# Mutating an antibody Fv against a ketosteroid isomerase-related protein

The target, a ketosteroid isomerase-related protein from Pseudomonadota: MELMAVAKQLVERVRDGDGTRLLDEIYDEDARSIEAWSPEGQDRETRGLDALRGKHAWWDEHMETHAMEVEGPFPHGRDKFALIYQVDATDRSNDQRFQMREVAVYTVADGKITREEFFYDRPG

The starting Fv, numbered sequentially along each chain: VH: EVQLQQSGTVLARPGTSVKMSCKASGYTYAYLTIHWVKQRPGQGLEWIGSIQLKKGRTNYKQKFKGKAKLTAVTSASTAYMEVNSLTNEDSAVYYCTRNYRSIDIAYWGQGTLVTVSA VL: DIQMTQTTSSLSASLGDRVTIGCRASQDVNKYLNWYQQKPDGAVRLLIYYADKLQSGVPSRFSGSGSGTHFSLTISNLEQEDIGTYFCHQSYTSSHTFGSGTKLEIK

A model of the two together, with the target as the first chain:
């Protein structure tokens, strides 16, 4: 699967609110997810699909997503693309609403996402 | 153009329930959210709650938890509100509204008049 | 729940006037504050979103300002069609709140 086919599928499914199911479809079994920030004592990197599913489940449990907008895809070289996400959400633990803009860079090999890295300011 | 079509006027007896509908313009997207607003005669607007059509996620004002129930049929782009245990205090116009941006409720239906009488 | 206070319940003004309607939140709502107009026939439209942004199709004589707990809606050069009731609305918390409304009459 060529780079842009993977990228377009990701964009479409995220816009439909269905991006979590792509973990089973277009992600490599050993895919890595790197956050811009982590709490003290925690690794910024999450490895493997089971761990990535847990990360998506954590978000769904703790956050109410009001909107997720996507700009892109922006290809880079032969194996990467970037997206810009705009998120409007509420943290359920404190009922505080926030908006966040982040860049995500994806690496693709053999038609599968092998790495995703997120870039953003620390959440308020 | 986005339009919201609400069900017609309801005359109801105390102690019964009413279920009203709100049909959006025949399309859905992941974060389309319908809000419900109550207005008693001569009074202001009171937010009841909201439902995200695709996922069915709801939020309620505390006083309406257990009193109002929000549901949706995503394939029909239709939201419903059921109000139970009707009293005279439930006599009102009920608006359904839809967000344009996740932070507003820009599109308003024509309202459903509910009159509760013995 | 956050209380939204509009202390002026009714306001009478002349054509061409500049009118300011206030809204105060019982706690910080950042800029998640919107303004709506309800016409005498019951029709409601969005005027201002995110405290100070003008909704498309709304005349530029309408403007909003404020953040946190104090907000205002200003109507410059008042016109006959501006008759109605004006409501502020906070969407910061999961339980939304409207102000009690300010009825505007032209005299």
């Amino acid at each position: 699967m060529e780079l842009m086919a993977v990228a377009k599928q990701l964009v479409e499914r995220v816009r439909d609110g269905d991006g979590t199911r792509l973990l089973d479809e277009i992600y490599d079994e050993d895919a890595r997810s790197i956050e811009a920030w982590s709490p003290e004592g925690q690794d910024r990197e999450t490895r493997g699909l089971d761990a990535l599913r847990g990360k998506h489940a954590w978000w769904d449990e703790h956050m109410e997503t009001h909107a997720m907008e996507v700009e892109g895809p922006f290809p880079h070289g032969r194996d990467k693309f970037a997206l810009i996400y705009q998120v409007d959400a509420t943290d359920r633990s404190n009922d505080q609403r926030f908006q966040m803009r982040e860049v995500a860079v994806y690496t693709v090999a053999d038609g599968k996402i092998t790495r995703e890295e997120f870039f953003y300011d620390r959440p308020g | 153009e986005v339009q919201l079509q609400q069900s017609g006027t309801v005359l109801a007896r105390p102690g019964t329930s009413v279920k009203m509908s709100c049909k959006a313009s025949g399309y859905t997207y992941a974060y389309l959210t319908i809000h419900w607003v109550k207005q008693r005669p001569g009074q202001g607007l009171e937010w009841i709650g909201s439902i995200q059509l695709k996922k069915g996620r709801t939020n309620y004002k505390q006083k309406f938890k257990g009193k109002a129930k929000l549901t949706a049929v995503t394939s029909a782009s239709t939201a419903y509100m059921e109000v139970n245990s009707l009293t005279n205090e439930d006599s009102a116009v009920y608006y359904c509204t839809r967000n344009y941006r996740s932070i507003d409720i820009a599109y308003w239906g024509q309202g459903t008049l509910v009159t509760v009488s013995a | 729940d956050i209380q939204m206070t509009q202390t002026t319940s009714s306001l009478s003004a002349s054509l061409g006037d500049r009118v300011t309607i206030g809204c105060r939140a019982s706690q910080d709502v950042n800029k998640y504050l919107n303004w709506y107009q309800q016409k005498p026939d019951g029709a409601v439209r969005l005027l201002i979103y995110y405290a100070d942004k003008l909704q498309s199709g709304v005349p530029s004589r309408f403007s909003g300002s404020g953040s946190g707990t104090h907000f205002s809606l200003t109507i410059s050069n008042l016109e006959q069609e501006d008759i109605g009731t004006y409501f502020c609305h906070q969407s910061y918390t999961s339980s939304h709140t409207f102000g009690s409304g300010t009825k505007l009459e032209i005299k």

All structures and outcomes here come from comparing computed predictions, not from measurement.

## Trial 1

Heavy Arg57 rests against target Glu64, near the like-charged Arg92, and light Ser94 hydrogen-bonds to target Asp95. What happens with heavy p.Arg57Pro and light p.Ser94Asn?

Result: The modelled interaction gets much weaker, and the starting design remains the incumbent. The variant cannot be placed reliably on the target, so contacts offer no explanation.

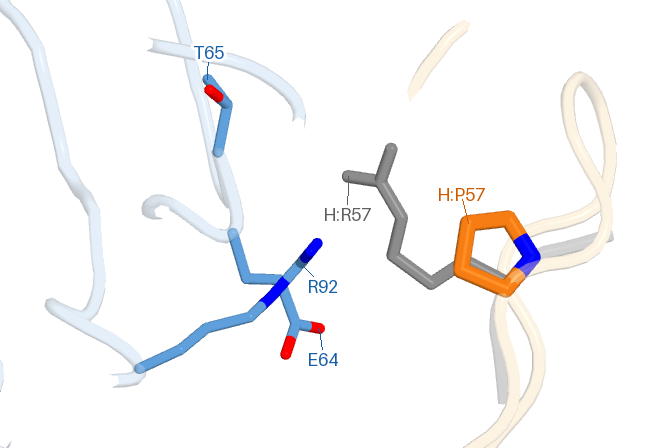
Heavy p.Arg57Pro, overlaid on the earlier pose, with the old side chain gray, the new one orange, and target Glu64, Thr65 and Arg92 blue. Each close-up shows one of several predicted models, with close polar atoms joined by dashes; the text counts only contacts that most of the models share.

## Trial 2

Light Ser91 hydrogen-bonds through its backbone to target Arg97. What does light p.Ser91Asp do?

Result: It is predicted to strengthen binding and joins the incumbent. Aspartate keeps the backbone bond and adds a salt bridge to Arg97, which also gains one from heavy Asp104. Pairing this positive side chain with negative charge probably explains the gain.

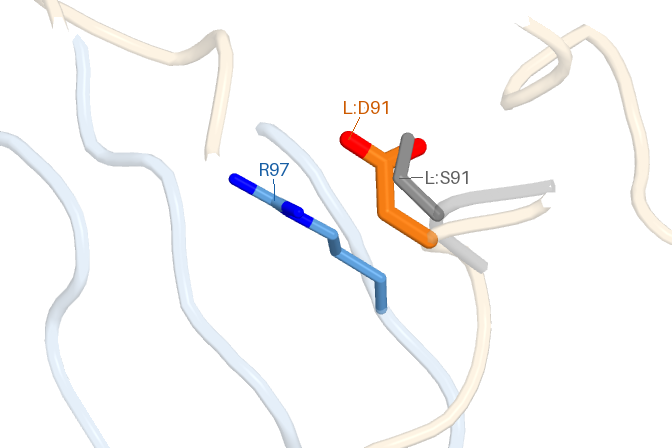
Light p.Ser91Asp beside target Arg97.

## Trial 3

Light Thr93 only grazes target Asp95. Does light p.Thr93Leu matter?

Result: The mutation is expected to hurt and is dropped. Leucine stays just as peripheral, while heavy Tyr31 and Gln52 lose contacts along target Thr65 to Ala67. The effect may be indirect, since the local contact does not explain it.

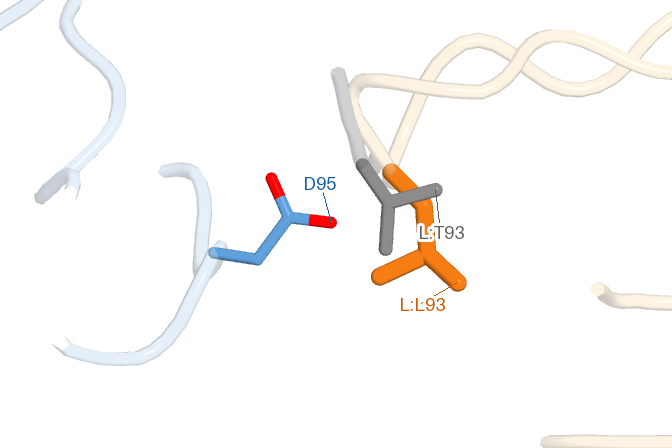
Light p.Thr93Leu near target Asp95.

## Trial 4

Heavy Asn99 brushes target His66, and light Ser94 hydrogen-bonds to target Asp95 through both backbone and side chain. How do heavy p.Asn99Asp and light p.Ser94Tyr fare?

Result: Predicted binding is much weaker, so the incumbent stays. Heavy Asp99 forms a salt bridge with target Arg97, while light Tyr94 trades the side-chain bond for packing on Asp95. Losing that bond or crowding acids together could be responsible.

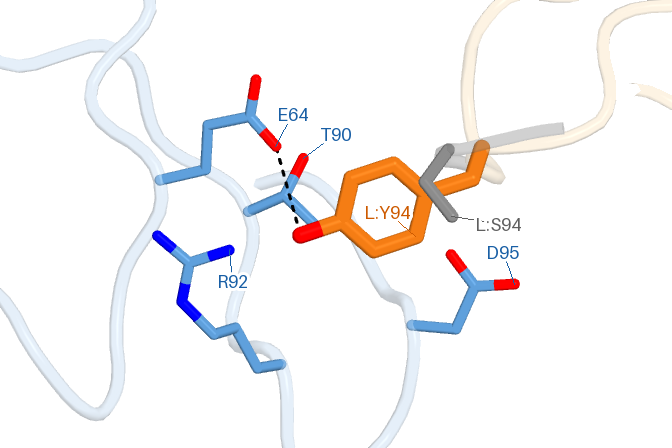
Light p.Ser94Tyr among target Glu64, Thr90, Arg92 and Asp95.

## Trial 5

Heavy Tyr31 lies along the target strand from Thr65 to Met68. What follows from heavy p.Tyr31Ala?

Result: The modelled interaction gets weaker, and tyrosine is retained. Alanine makes no lasting contact, and hydrogen bonds around target Glu64 and Thr65 rearrange. A methyl group seems too small to cover the strand.

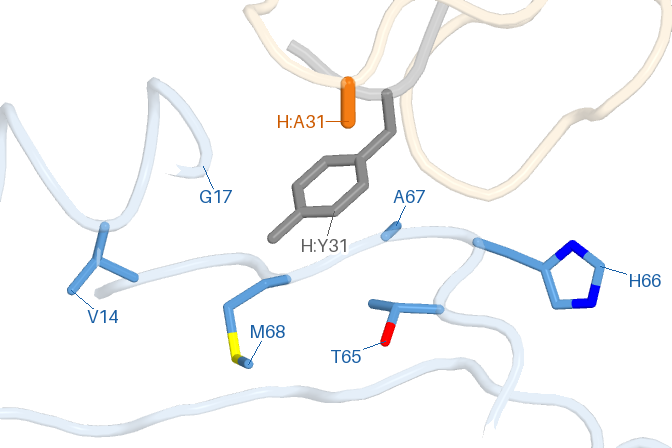
Heavy p.Tyr31Ala facing target Thr65 to Met68.

## Trial 6

Heavy Asp104 forms a salt bridge with target Arg97. Light Tyr92 packs against target Gln96 and Arg97, sharing a backbone hydrogen bond with the latter. What of heavy p.Asp104Phe with light p.Tyr92Trp?

Result: The pair is predicted to be helpful, giving a new incumbent. Heavy Phe104 packs against target His66 and Arg97, light Trp92 keeps the packing without the backbone bond, and heavy Tyr29 gains a hydrogen bond to target Glu69. Aromatic packing may outweigh the lost polar contacts, though neither mutation can take sole credit.

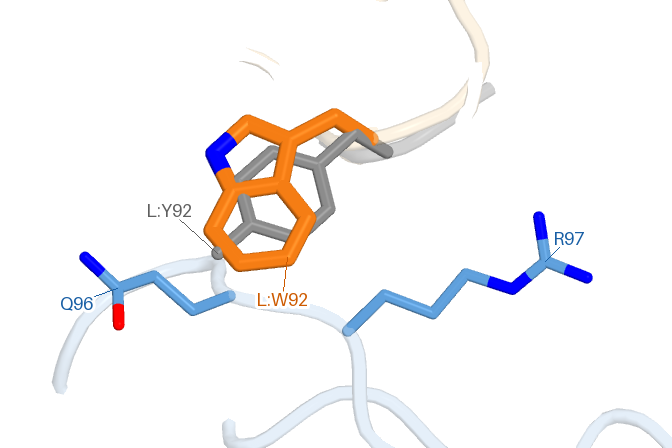
Light p.Tyr92Trp beside target Gln96 and Arg97.

## Trial 7

Heavy Phe104 now covers target His66 and Arg97, and light Ser94 still bonds to target Asp95. Where do heavy p.Phe104Asp and light p.Ser94Arg lead?

Result: They are predicted to weaken binding, and neither is kept. Heavy Asp104 regains its salt bridge. Light Arg94 forms one with target Asp95 but also presses against Thr90 and the positive Arg92. Repulsion, lost aromatic packing or both may cost more than the bridges provide.

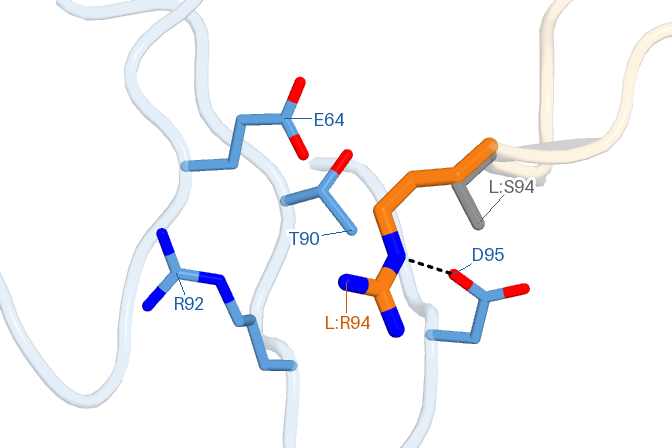
Light p.Ser94Arg among target Glu64, Thr90, Arg92 and Asp95.

## Trial 8

The ring of heavy Tyr31 spans target Thr65 to Met68. How does heavy p.Tyr31Leu compare?

Result: The modelled interaction gets much weaker, leaving the incumbent in place. Leucine reaches only target Ala67, and heavy Tyr29 and Gln52 lose hydrogen bonds. Hydrophobicity alone apparently cannot replace a broad, flat ring.

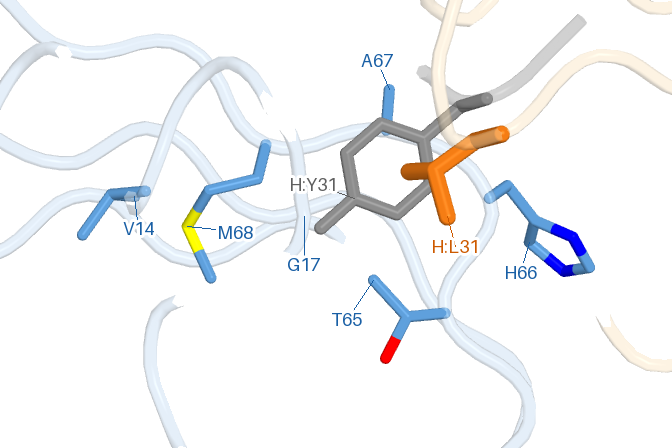
Heavy p.Tyr31Leu facing target Thr65 to Met68.

## Trial 9

Heavy Ala30 sits against target Asp16, and heavy Phe104 against target His66 and Arg97. What do heavy p.Ala30Val and p.Phe104Arg bring?

Result: The pair is expected to hurt badly and is discarded. Valine touches target Asp16 and Gly17, arginine hardly reaches target Arg97, and contacts with target Glu69 and Asp88 are lost. A positive charge in place of the ring beside Arg97 is a plausible cause, although valine may contribute.

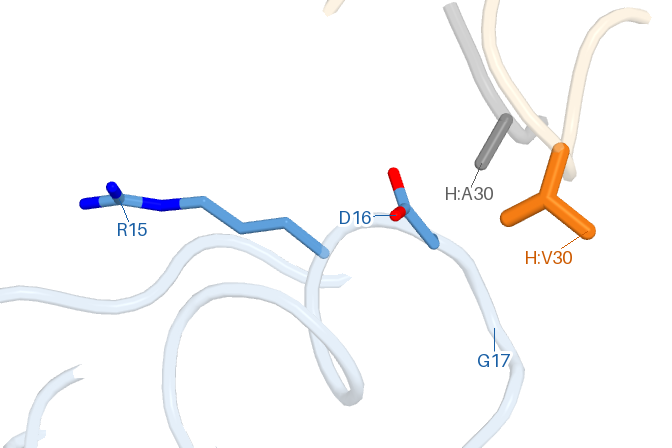
Heavy p.Ala30Val near target Arg15, Asp16 and Gly17.

## Trial 10

Heavy Tyr31 covers target Thr65 to Met68, with heavy Arg57 on the adjacent Glu64. What comes of heavy p.Tyr31Lys plus p.Arg57Gly?

Result: Predicted binding falls sharply, and the incumbent stands. No dependable pose emerges, so blaming lost packing along this strand is only an inference.

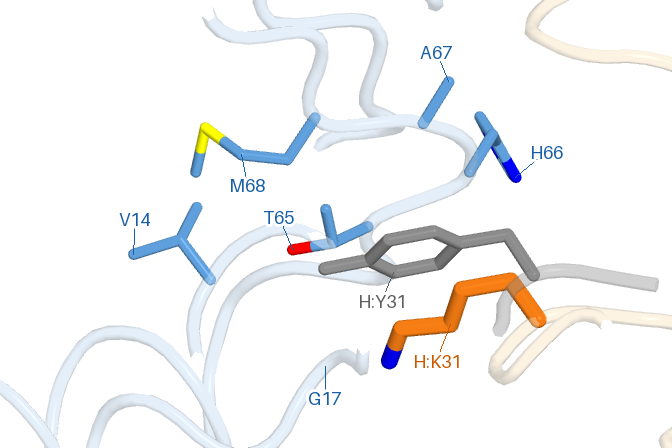
Heavy p.Tyr31Lys with target Thr65 to Met68.

## Trial 11

Heavy Arg101 leans on target Glu69, and heavy Phe104 on target His66 and Arg97. What should we expect from heavy p.Arg101Tyr with p.Phe104Arg?

Result: The combination is predicted to be very harmful and is set aside. Tyrosine keeps the Glu69 packing, but heavy Arg104 finds no stable partner and heavy Ser102 lets go of target Asp88. The resemblance to trial 9 casts suspicion on Arg104.

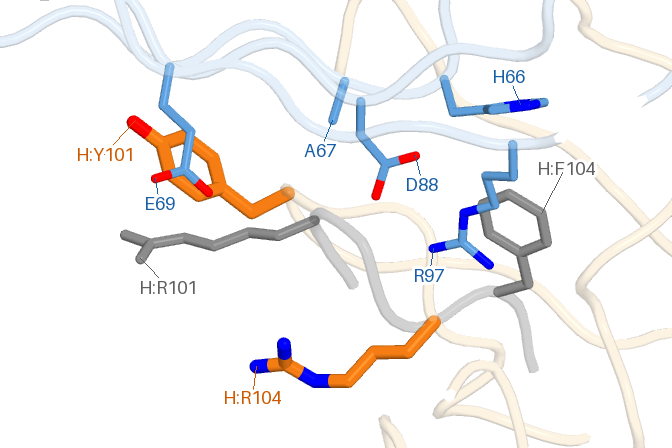
Heavy p.Arg101Tyr and p.Phe104Arg with target His66, Glu69, Asp88 and Arg97.

## Trial 12

Heavy Ala30 meets target Asp16, in a helix. What does heavy p.Ala30Ile change?

Result: The modelled interaction gets weaker, so alanine stays. Like valine, isoleucine touches target Gly17 as well as Asp16. The added contact does not explain the loss, though a branched side chain may fit poorly here.

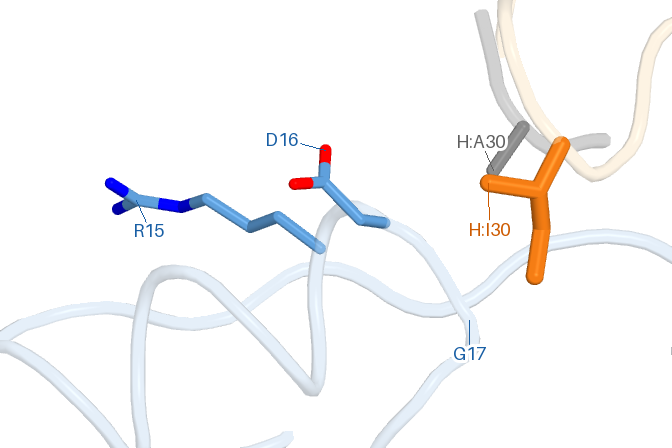
Heavy p.Ala30Ile near target Arg15, Asp16 and Gly17.

## Trial 13

Heavy Arg101 contacts target Glu69. What does heavy p.Arg101Tyr do alone?

Result: It is predicted to be harmless but no real gain, and the incumbent is unchanged. Tyrosine preserves the packing, although heavy Tyr29 loses its bond to Glu69. This points to heavy Arg104 as the main problem in trial 11.

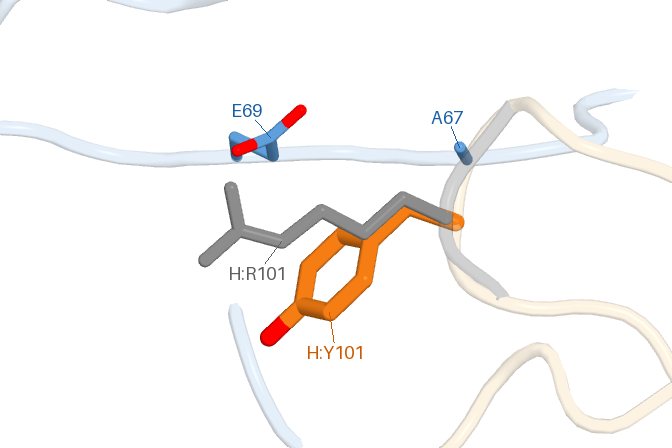
Heavy p.Arg101Tyr beside target Ala67 and Glu69.

## Trial 14

Heavy Tyr31 and Arg57 together cover target Glu64 to Met68. How does the design respond to heavy p.Tyr31Gly and p.Arg57Asn?

Result: Binding is predicted to weaken greatly, and both are rejected. The pose is too uncertain to read contacts from, but the outcome matches the losses whenever Tyr31 is replaced.

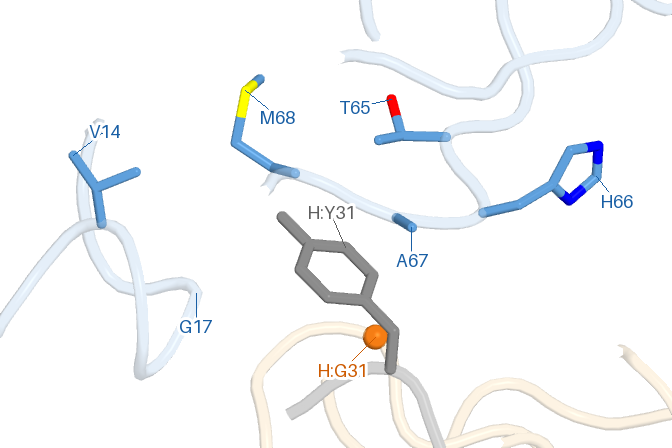
Heavy p.Tyr31Gly with target Thr65 to Met68.

## Trial 15

Light Asp91 holds target Arg97 through a salt bridge and a backbone hydrogen bond. What is the effect of light p.Asp91Tyr?

Result: It is expected to hurt, so aspartate remains. Tyrosine packs against Arg97 but loses both polar contacts, and heavy Ser102 loses its bond to target Asp88. Charge pairing seems to suit this position better than a ring.

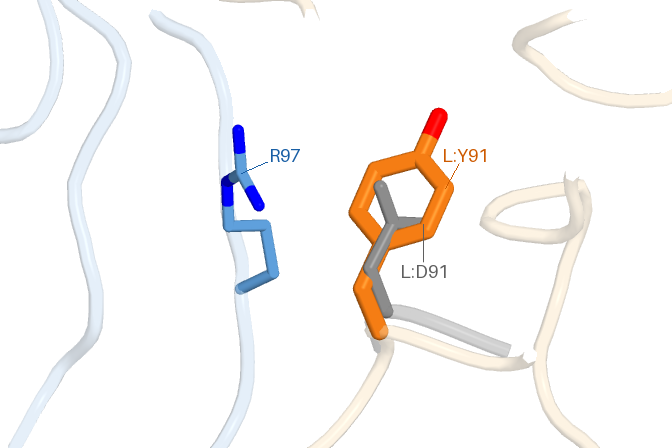
Light p.Asp91Tyr beside target Arg97.

## Trial 16

Heavy Arg57 touches target Glu64 near the positive Arg92, and light Trp92 lies against target Gln96 and Arg97. What happens with heavy p.Arg57Tyr and light p.Trp92Tyr?

Result: The modelled interaction gets stronger, and both enter the incumbent. Heavy Tyr57 keeps the Glu64 packing without the like charge. Light Tyr92 keeps its packing, restores the backbone bond with Arg97 and hydrogen-bonds to Gln96. Either or both could account for the gain.

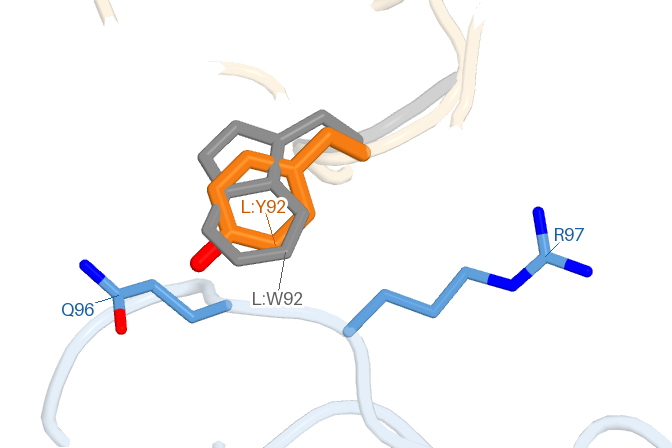
Light p.Trp92Tyr beside target Gln96 and Arg97.

## What this target wants from a binder

The best design comes from trial 16. It carries heavy p.Arg57Tyr, heavy p.Asp104Phe and light p.Ser91Asp, and is predicted to bind much more strongly than the start, with a confidently modelled interface.

Its sequence: VH: EVQLQQSGTVLARPGTSVKMSCKASGYTYAYLTIHWVKQRPGQGLEWIGSIQLKKGYTNYKQKFKGKAKLTAVTSASTAYMEVNSLTNEDSAVYYCTRNYRSIFIAYWGQGTLVTVSA VL: DIQMTQTTSSLSASLGDRVTIGCRASQDVNKYLNWYQQKPDGAVRLLIYYADKLQSGVPSRFSGSGSGTHFSLTISNLEQEDIGTYFCHQDYTSSHTFGSGTKLEIK

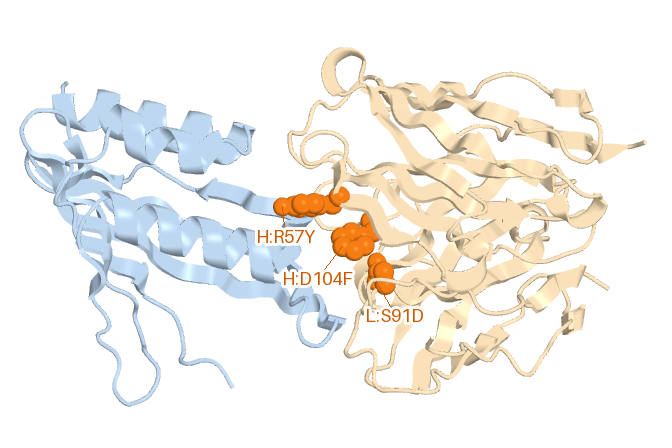
The whole final complex, with the target pale blue, the binder pale orange and side chains that differ from the start as orange spheres.

The predictions favor surrounding target Arg97 with an acid at light 91 and aromatic rings at light 92 and heavy 104. Along target Glu64 to Met68, they favor tyrosines at heavy 31 and 57. Single mutations support light Asp91 and heavy Tyr31, whereas the other preferences rest on paired changes.

They also favor keeping a small alanine at heavy 30, and the serines at heavy 102 and light 94 that hydrogen-bond to target Asp88 and Asp95, though neither serine is tested alone. Heavy 101 accepts arginine or tyrosine.

The changes they disfavor are removing the ring at heavy 31, putting arginine at heavy 104, and adding branched bulk at heavy 30 or leucine at light 93.